# Reading an interface: a minibinder against UPF0102 protein HY845_03600

The starting design is a 75-residue minibinder with an N-terminal loop and three helices, set against UPF0102 protein HY845_03600 from Candidatus Berkelbacteria.

Target sequence: MTKVRKSLGRVGETLAAKLLQKKGHQILALNLRSKLGEIDILSKEGRTIVVTEVKTKTSDFFGAAIEMITPVKQRKLVLLTHHLQAQYKTNNVRIDVVAVDNAGSEPRLTHHKGVIEYHG

Starting design: QESQNDIPFNGIEEYEKKLEKLKKKGSPEAEILELNIKAIKAARKGLVTGDEKLFKKAIKLAKKALKLMKKYEAQ

Folding the sequences together gives this model.
Amino acid sequence: MTKVRKSLGRVGETLAAKLLQKKGHQILALNLRSKLGEIDILSKEGRTIVVTEVKTKTSDFFGAAIEMITPVKQRKLVLLTHHLQAQYKTNNVRIDVVAVDNAGSEPRLTHHKGVIEYHG
Amino acid sequence: QESQNDIPFNGIEEYEKKLEKLKKKGSPEAEILELNIKAIKAARKGLVTGDEKLFKKAIKLAKKALKLMKKYEAQ
Repeated sequence: MTKVRKSLGRVGETLAAKLLQKKGHQILALNLRSKLGEIDILSKEGRTIVVTEVKTKTSDFFGAAIEMITPVKQRKLVLLTHHLQAQYKTNNVRIDVVAVDNAGSEPRLTHHKGVIEYHG
Repeated sequence: QESQNDIPFNGIEEYEKKLEKLKKKGSPEAEILELNIKAIKAARKGLVTGDEKLFKKAIKLAKKALKLMKKYEAQ
């Protein structure tokens, strides 16, 4: 059932894109694949290029949203920000997380803005 | 709204190929995956068009797929 469960995650990613769109983001791509890895959502908020990771919330974990992203993925996302800065000719790149909770009658999405900072 | 028609979507073709393989095997996963593919398509069309009814359809289909998946995992 692993591949079936992954396909459900694609719905969650599209719902997260809708959430960002309502918040004024222009959606540039979903599930963008590159040599440096896969980006769940690439968007633009004003002049800022935003990379959003979409994660299914598994518990009421108390902690920073950055802990929803593995250290390996965090390193890859930082490398991706450097390439995005060059590609879009901007220093304004941000990494967000959207947590998807499927426990209720409708999916509940929580947007964590700016979970990975440059130099931090 | 027309600028959103240029949103690249990835991955749906690989799920459709997997569905054909699962159907040939008679796998119960085929029904579940087919519902999820329909849900993905509805959600992506909703994103492009701004039609909220398509997102509601996508959520309903995804919930049906999840319920069916839990039923088969319990067997």

Binder helices 2 and 3 lie along the target's N-terminal helix, covering Val4, Leu8, Val11, Thr14 and Leu15, while helix 1 meets target Lys3, Ser7 and Arg10. The binder's loop runs beside a target strand, making a backbone hydrogen bond with Leu30.

All structures and binding effects described here are computed, not measured. Each variant is built on and compared with the reference, meaning the best design so far.

## 1. p.Ala39Tyr, p.Ile40Tyr and p.Phe55Tyr

With p.Ala39Tyr, p.Ile40Tyr and p.Phe55Tyr together, predicted binding is much weaker. Originally, binder Ala39 grazes target Val11, Ile40 rests against Ser7 and Arg10, and Phe55 meets Leu15 and Lys18. The variant cannot be placed reliably, so its contacts are unknown. Crowding by the adjacent tyrosines is plausible, but no single mutation can be blamed. The starting design remains the reference.

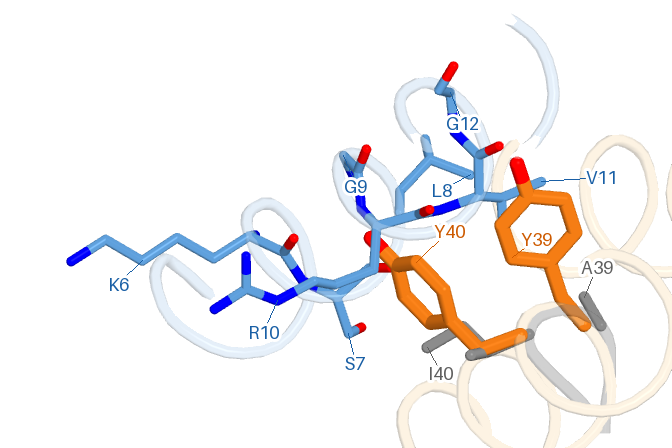
Mutations p.Ala39Tyr and p.Ile40Tyr are overlaid on the earlier pose near target Ser7, Arg10 and Val11, with old side chains gray, new ones orange and target residues blue. The close-ups each come from a single predicted structure, whose polar contacts are dashed; some don't hold up in repeat predictions, and the text doesn't count them.

## 2. p.Pro8Lys

The loop mutation p.Pro8Lys improves predicted binding and is carried forward. Like proline, lysine touches target Ala29 and pairs with the Leu30 backbone, but it adds a backbone hydrogen bond to Leu28. Binder Asn10 also gains one to target Leu30. Proline has no amide hydrogen to donate, so the benefit probably comes from better strand pairing more than from charge.

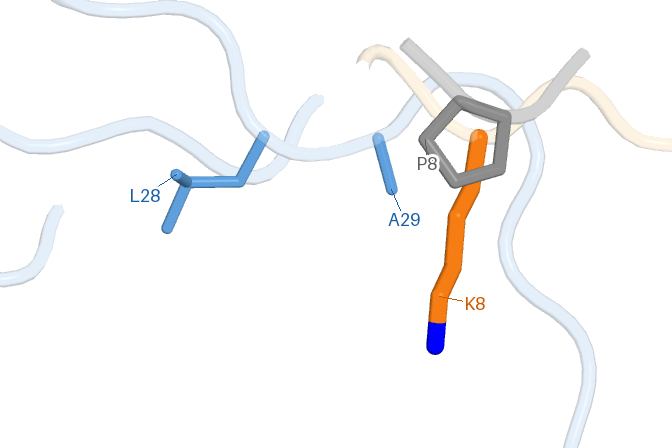
The site of p.Pro8Lys is shown with target Leu28 and Ala29.

## 3. p.Lys18Glu and p.Ile40Leu

Combining p.Lys18Glu with p.Ile40Leu gives a better predicted binder, which becomes the reference. In helix 1, residue 18 still touches target Lys3, now with a complementary charge. In helix 2, residue 40 keeps target Arg10 and exchanges Ser7 for Val11, a more natural partner for a hydrophobic side chain. Either change could account for the gain.

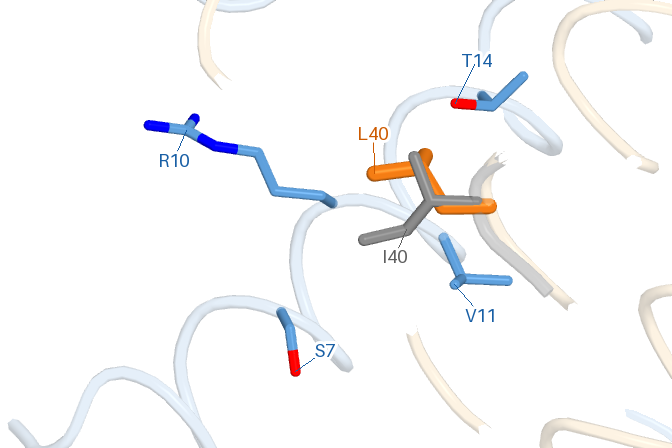
Target Ser7, Arg10, Val11 and Thr14 surround p.Ile40Leu.

## 4. p.Phe55Ile

In helix 3, p.Phe55Ile is predicted to be advantageous and is kept. Both side chains lie against target Lys18, so the local contacts do not explain the result. Elsewhere, binder Ala39 gains target Val11 and Met69 gains Leu8, while Ile59 loses Pro107. The smaller residue may let the helices settle differently.

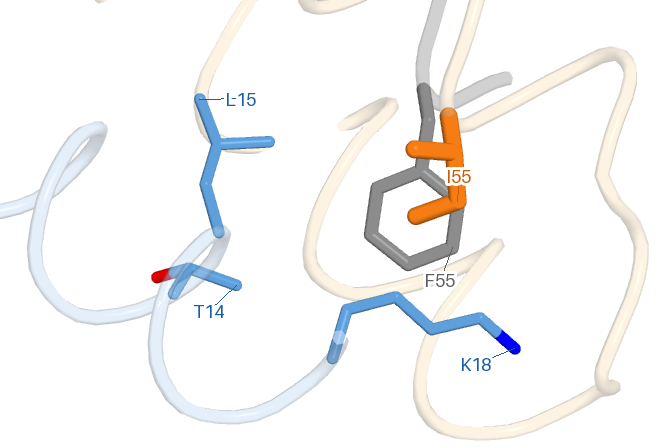
Mutation p.Phe55Ile appears beside target Thr14, Leu15 and Lys18.

## 5. p.Leu66Val

Predicted binding is essentially unchanged by p.Leu66Val, and the reference keeps leucine. From helix 3, Leu66 reaches target Leu8, Asn102 and Pro107, whereas the shorter valine reaches only Leu8. This suggests that its contacts with the target loop contribute little.

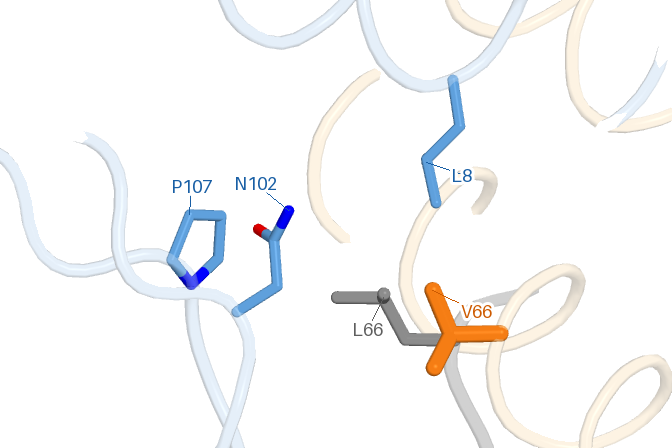
This view shows p.Leu66Val with target Leu8, Asn102 and Pro107.

## 6. p.Glu29Tyr and p.Asn36Met

The predicted effect of p.Glu29Tyr with p.Asn36Met is strongly negative, and neither is kept. Both lie in helix 2, where residue 29 touches target Val4 before and after. Met36 preserves packing against target Ser7 and Leu8 but lacks asparagine's hydrogen bonds to Ser7 and the Val4 backbone. Losing that polar anchor is a likely cause, although the tyrosine may contribute.

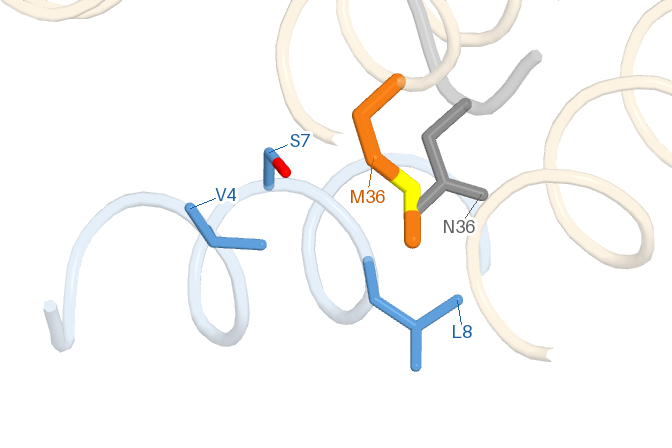
Target Val4, Ser7 and Leu8 are drawn around p.Asn36Met.

## 7. p.Gln4Gly and p.Leu66Tyr

The variant carrying p.Gln4Gly and p.Leu66Tyr is a poorer predicted binder, so the reference stands. Binder Gln4 hydrogen-bonds to target Gln21 and the Ile27 backbone, and lies against Gln26 and Ile27. Glycine, with no side chain, makes no lasting contact. Tyr66 retains target Leu8 and Asn102 but loses Pro107. Valine also lost Pro107 without penalty, which points toward the missing glutamine or tyrosine's bulk.

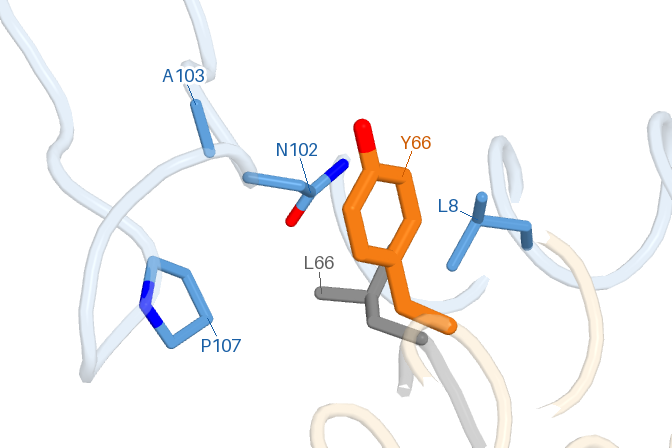
Mutation p.Leu66Tyr is shown among target Leu8, Asn102, Ala103 and Pro107.

## 8. p.Ala43Tyr and p.Leu47Asn

Together, p.Ala43Tyr and p.Leu47Asn reduce predicted binding and are dropped. In the reference's helix 2, Ala43 meets target Thr14, and Leu47 covers Ala17, Lys18 and Gln21. Tyr43 extends to Ala17 and Leu30 and hydrogen-bonds to Gln21, while Asn47 bonds to the target's Ile27 backbone. The binder shifts, and its Gln4 loses its hydrogen bonds. The new contacts apparently fail to repay those displaced.

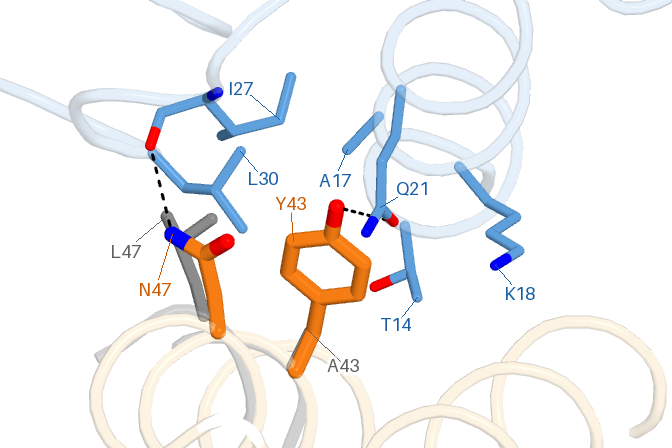
With the old binder overlaid on the new pose, p.Ala43Tyr and p.Leu47Asn appear near target Thr14, Ala17, Gln21 and Ile27.

## 9. p.Asn36Val and p.Leu47Arg

Pairing p.Asn36Val with p.Leu47Arg is predicted to be severely damaging, and the reference is retained. No dependable pose emerges. Valine cannot reproduce asparagine's hydrogen bonds to target Val4 and Ser7, and arginine would bring positive charge near target Lys18, where leucine packed. Both explanations are inferences from chemistry.

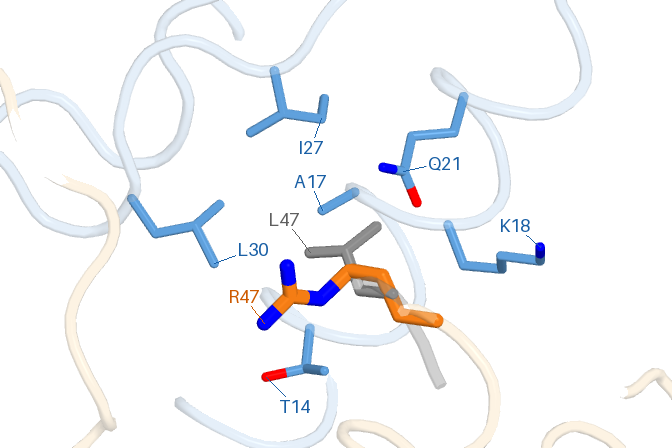
The site of p.Leu47Arg is drawn with target Ala17, Lys18 and Gln21.

## 10. p.Asn36Val and p.Leu40His

Predicted binding is far weaker with p.Asn36Val and p.Leu40His, so both are discarded. Val36 still touches target Ser7 and Leu8, and His40 keeps leucine's partners, Arg10 and Val11. The hydrogen bonds of binder Asn36 again disappear, which supports their importance, though a more polar residue against target Val11 could also be costly.

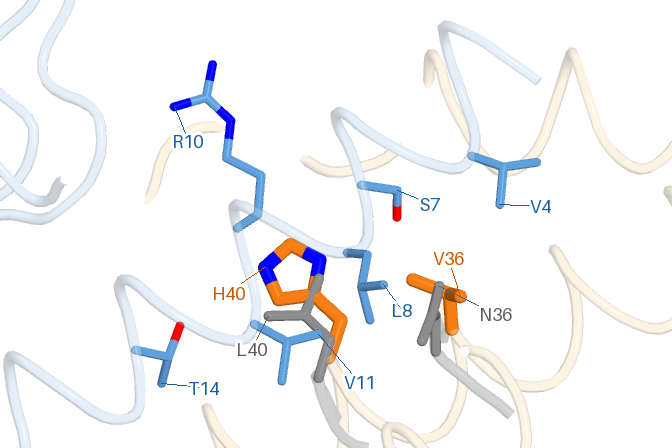
Mutations p.Asn36Val and p.Leu40His face target Val4, Ser7, Leu8, Arg10 and Val11.

## 11. p.Asp6Ser and p.Leu47Asp

Introducing p.Asp6Ser and p.Leu47Asp yields a much poorer predicted binder, which is set aside. Its placement is too uncertain to assign contacts. In the reference, Asp6 only brushes target Gln26 and Leu28, whereas Leu47 sits against Ala17, Lys18 and Gln21. Replacing that hydrophobic packing with a short, charged group seems the likelier problem, despite the nearby lysine.

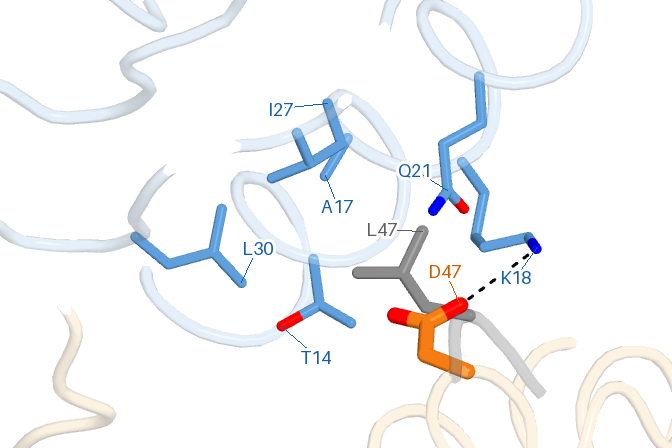
Target Ala17, Lys18, Gln21 and Leu30 frame p.Leu47Asp.

## 12. p.Ile7Phe and p.Glu18Asn

Predicted binding is greatly reduced by p.Ile7Phe with p.Glu18Asn, and neither is adopted. Binder residue 7 still meets target Ile27, and residue 18 still meets Lys3, but binder Gln4 loses its hydrogen bonds and its contact with target Gln26. The aromatic ring may disturb the loop, and removing the negative charge beside Lys3 may add to the cost.

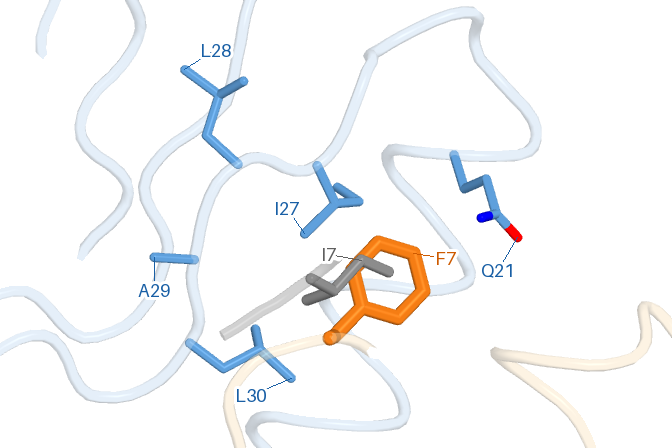
Mutation p.Ile7Phe is shown beside target Gln21 and the strand from Ile27 to Leu30.

## 13. p.Ala39Trp

Alone, p.Ala39Trp has a large negative predicted effect, so alanine stays. Alanine fits against target Val11, and tryptophan reaches Arg10 as well. However, binder Leu40 loses target Val11, Tyr15 loses Lys6, and the loop's contacts rearrange. Position 39 appears to have too little room for a large ring, consistent with the tyrosine in variant 1.

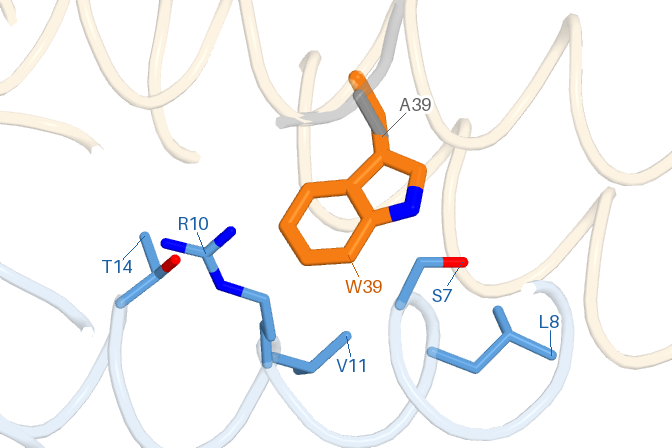
The old binder is overlaid on the new pose to show p.Ala39Trp near target Leu8, Arg10 and Val11.

## 14. p.Leu40Trp

With p.Leu40Trp, predicted binding is weaker, and the reference holds. Tryptophan keeps target Arg10 but loses Val11, and binder Asn36 loses its hydrogen bond to the target's Val4 backbone. The bulky ring probably changes how helix 2 seats.

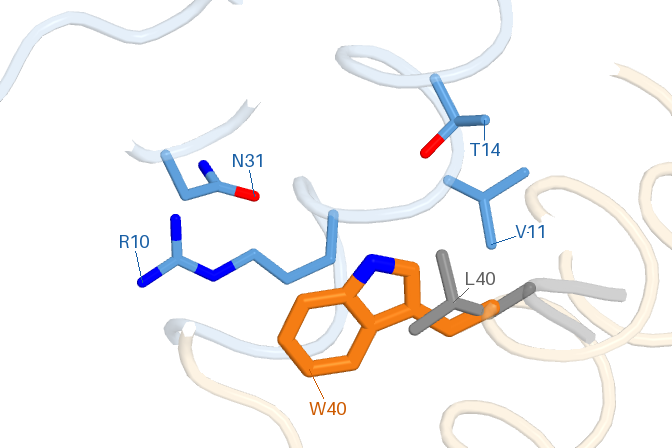
This close-up places p.Leu40Trp among target Arg10, Val11, Thr14 and Asn31.

## 15. p.Asp6Val, p.Phe9Tyr and p.Lys63Arg

The combination of p.Asp6Val, p.Phe9Tyr and p.Lys63Arg is predicted to be damaging and is not kept. Binder residue 6 remains peripheral, Tyr9 only skims target Leu30 where phenylalanine packed, and binder Gln4 loses its hydrogen bonds. In helix 3, Arg63 gives up target Glu106 but bonds to the Ser105 backbone. A loosened binder loop may outweigh that added bond.

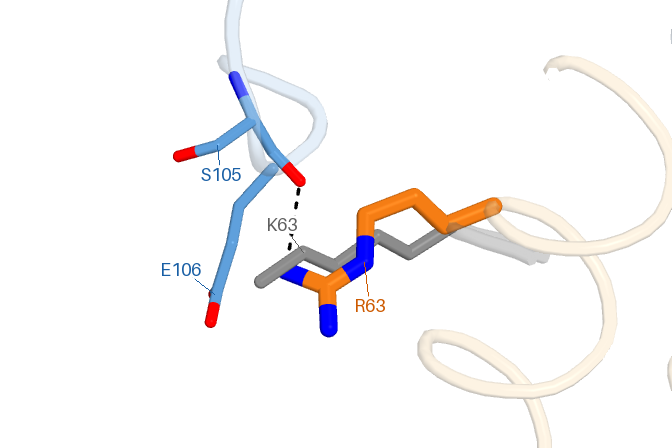
Target Ser105 and Glu106 are shown with p.Lys63Arg.

## 16. p.Leu40Val

Mutation p.Leu40Val makes a poorer predicted binder, so leucine remains. Valine touches target Arg10 but misses Val11. Binder Ala39 also loses Val11, and Asn36 loses its bond to target Val4. Since a smaller and a larger residue cause similar losses, position 40 seems to depend on shape as well as hydrophobicity.

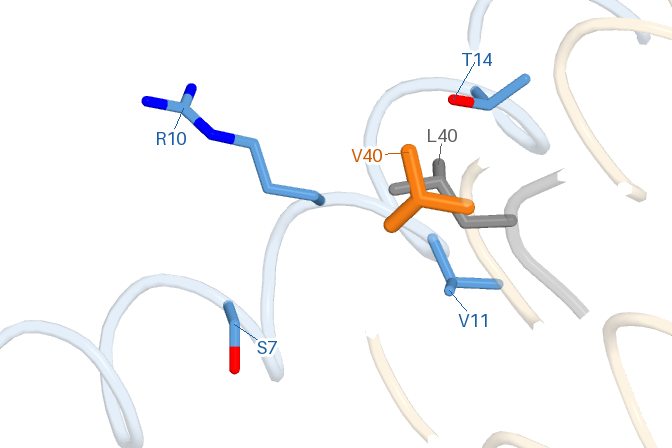
Mutation p.Leu40Val appears with target Ser7, Arg10, Val11 and Thr14.

## 17. p.Phe9Met, p.Ala62Leu and p.Lys63Ala

With p.Phe9Met, p.Ala62Leu and p.Lys63Ala, predicted binding is stronger, and all three enter the reference. Met9 preserves contact with target Leu30, while Ala63 keeps Glu106 and releases Ser105. In helix 3, Ala62 scarcely reaches the target, but leucine nestles against Leu8, Val11 and Pro107. Binder Glu14 also gains salt bridges to target Lys3 and Lys6. Filling the hydrophobic space is an attractive explanation, though its effect is not isolated.

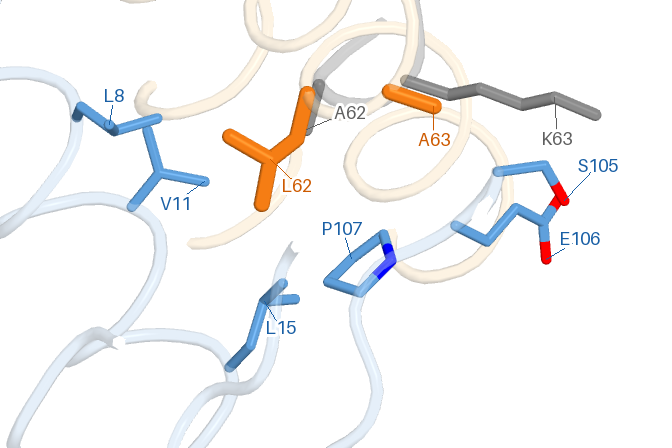
Mutations p.Ala62Leu and p.Lys63Ala are drawn near target Leu8, Val11, Glu106 and Pro107.

## 18. p.Leu62Phe

Mutation p.Leu62Phe is predicted to be tolerated, with no clear gain, and the reference keeps leucine. Phenylalanine retains target Leu8, Val11 and Pro107 and adds Gly12, Leu15 and Val100. Meanwhile, binder Glu14 loses its salt bridge to target Lys3, and Lys70 its hydrogen bond to Asn102. These losses may offset the broader packing.

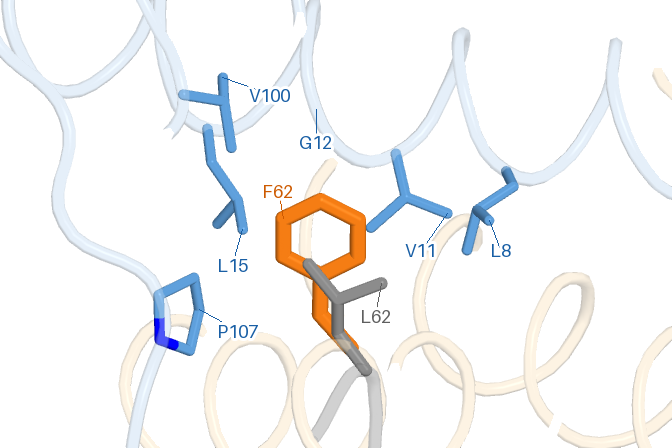
Target Leu8, Val11, Gly12, Leu15, Val100 and Pro107 surround p.Leu62Phe.

## The resulting design and what the target favors

The best design is variant 17, a far better predicted binder than the start, with a confidently modelled interface. It carries p.Pro8Lys, p.Phe9Met, p.Lys18Glu, p.Ile40Leu, p.Phe55Ile, p.Ala62Leu and p.Lys63Ala.

Final sequence: QESQNDIKMNGIEEYEKELEKLKKKGSPEAEILELNIKALKAARKGLVTGDEKLIKKAIKLLAKALKLMKKYEAQ

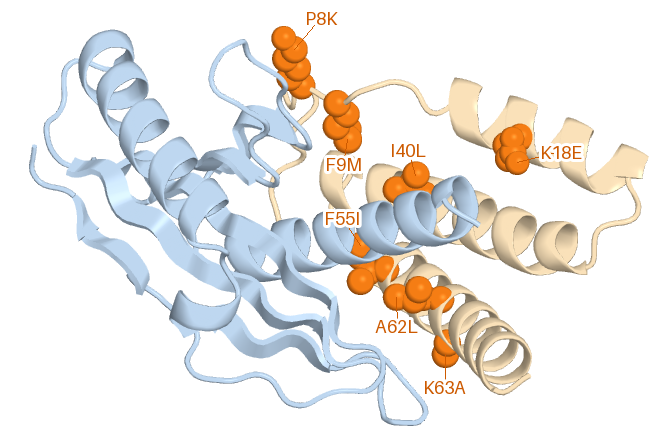
The whole complex shows the target in pale blue and the binder in pale orange, with side chains that differ from the start as orange spheres.

The predictions favor a close fit between binder helix 2 and the target's N-terminal helix: a hydrogen-bonding asparagine at 36, a small residue at 39 and probably 43, and leucines at 40 and 47. Single mutations support the preferences at 39 and 40, while the others rest on combined changes.

On binder helix 3, they favor isoleucine over phenylalanine at 55 and apparently a substantial hydrophobic residue at 62, either leucine or phenylalanine. Position 66 accepts leucine or valine. The loop does best with a backbone at 8 that can pair with the target strand, and with Gln4 anchored to target Gln21 and Ile27. Glutamates at binder positions 14 and 18 plausibly suit the target's N-terminal lysines.

The predictions argue against proline at binder position 8, large rings at 39 or 40, and valine at 40. Less directly, they discourage hydrophobic replacements at 36, polar or charged residues at 47, and changes that dislodge Gln4.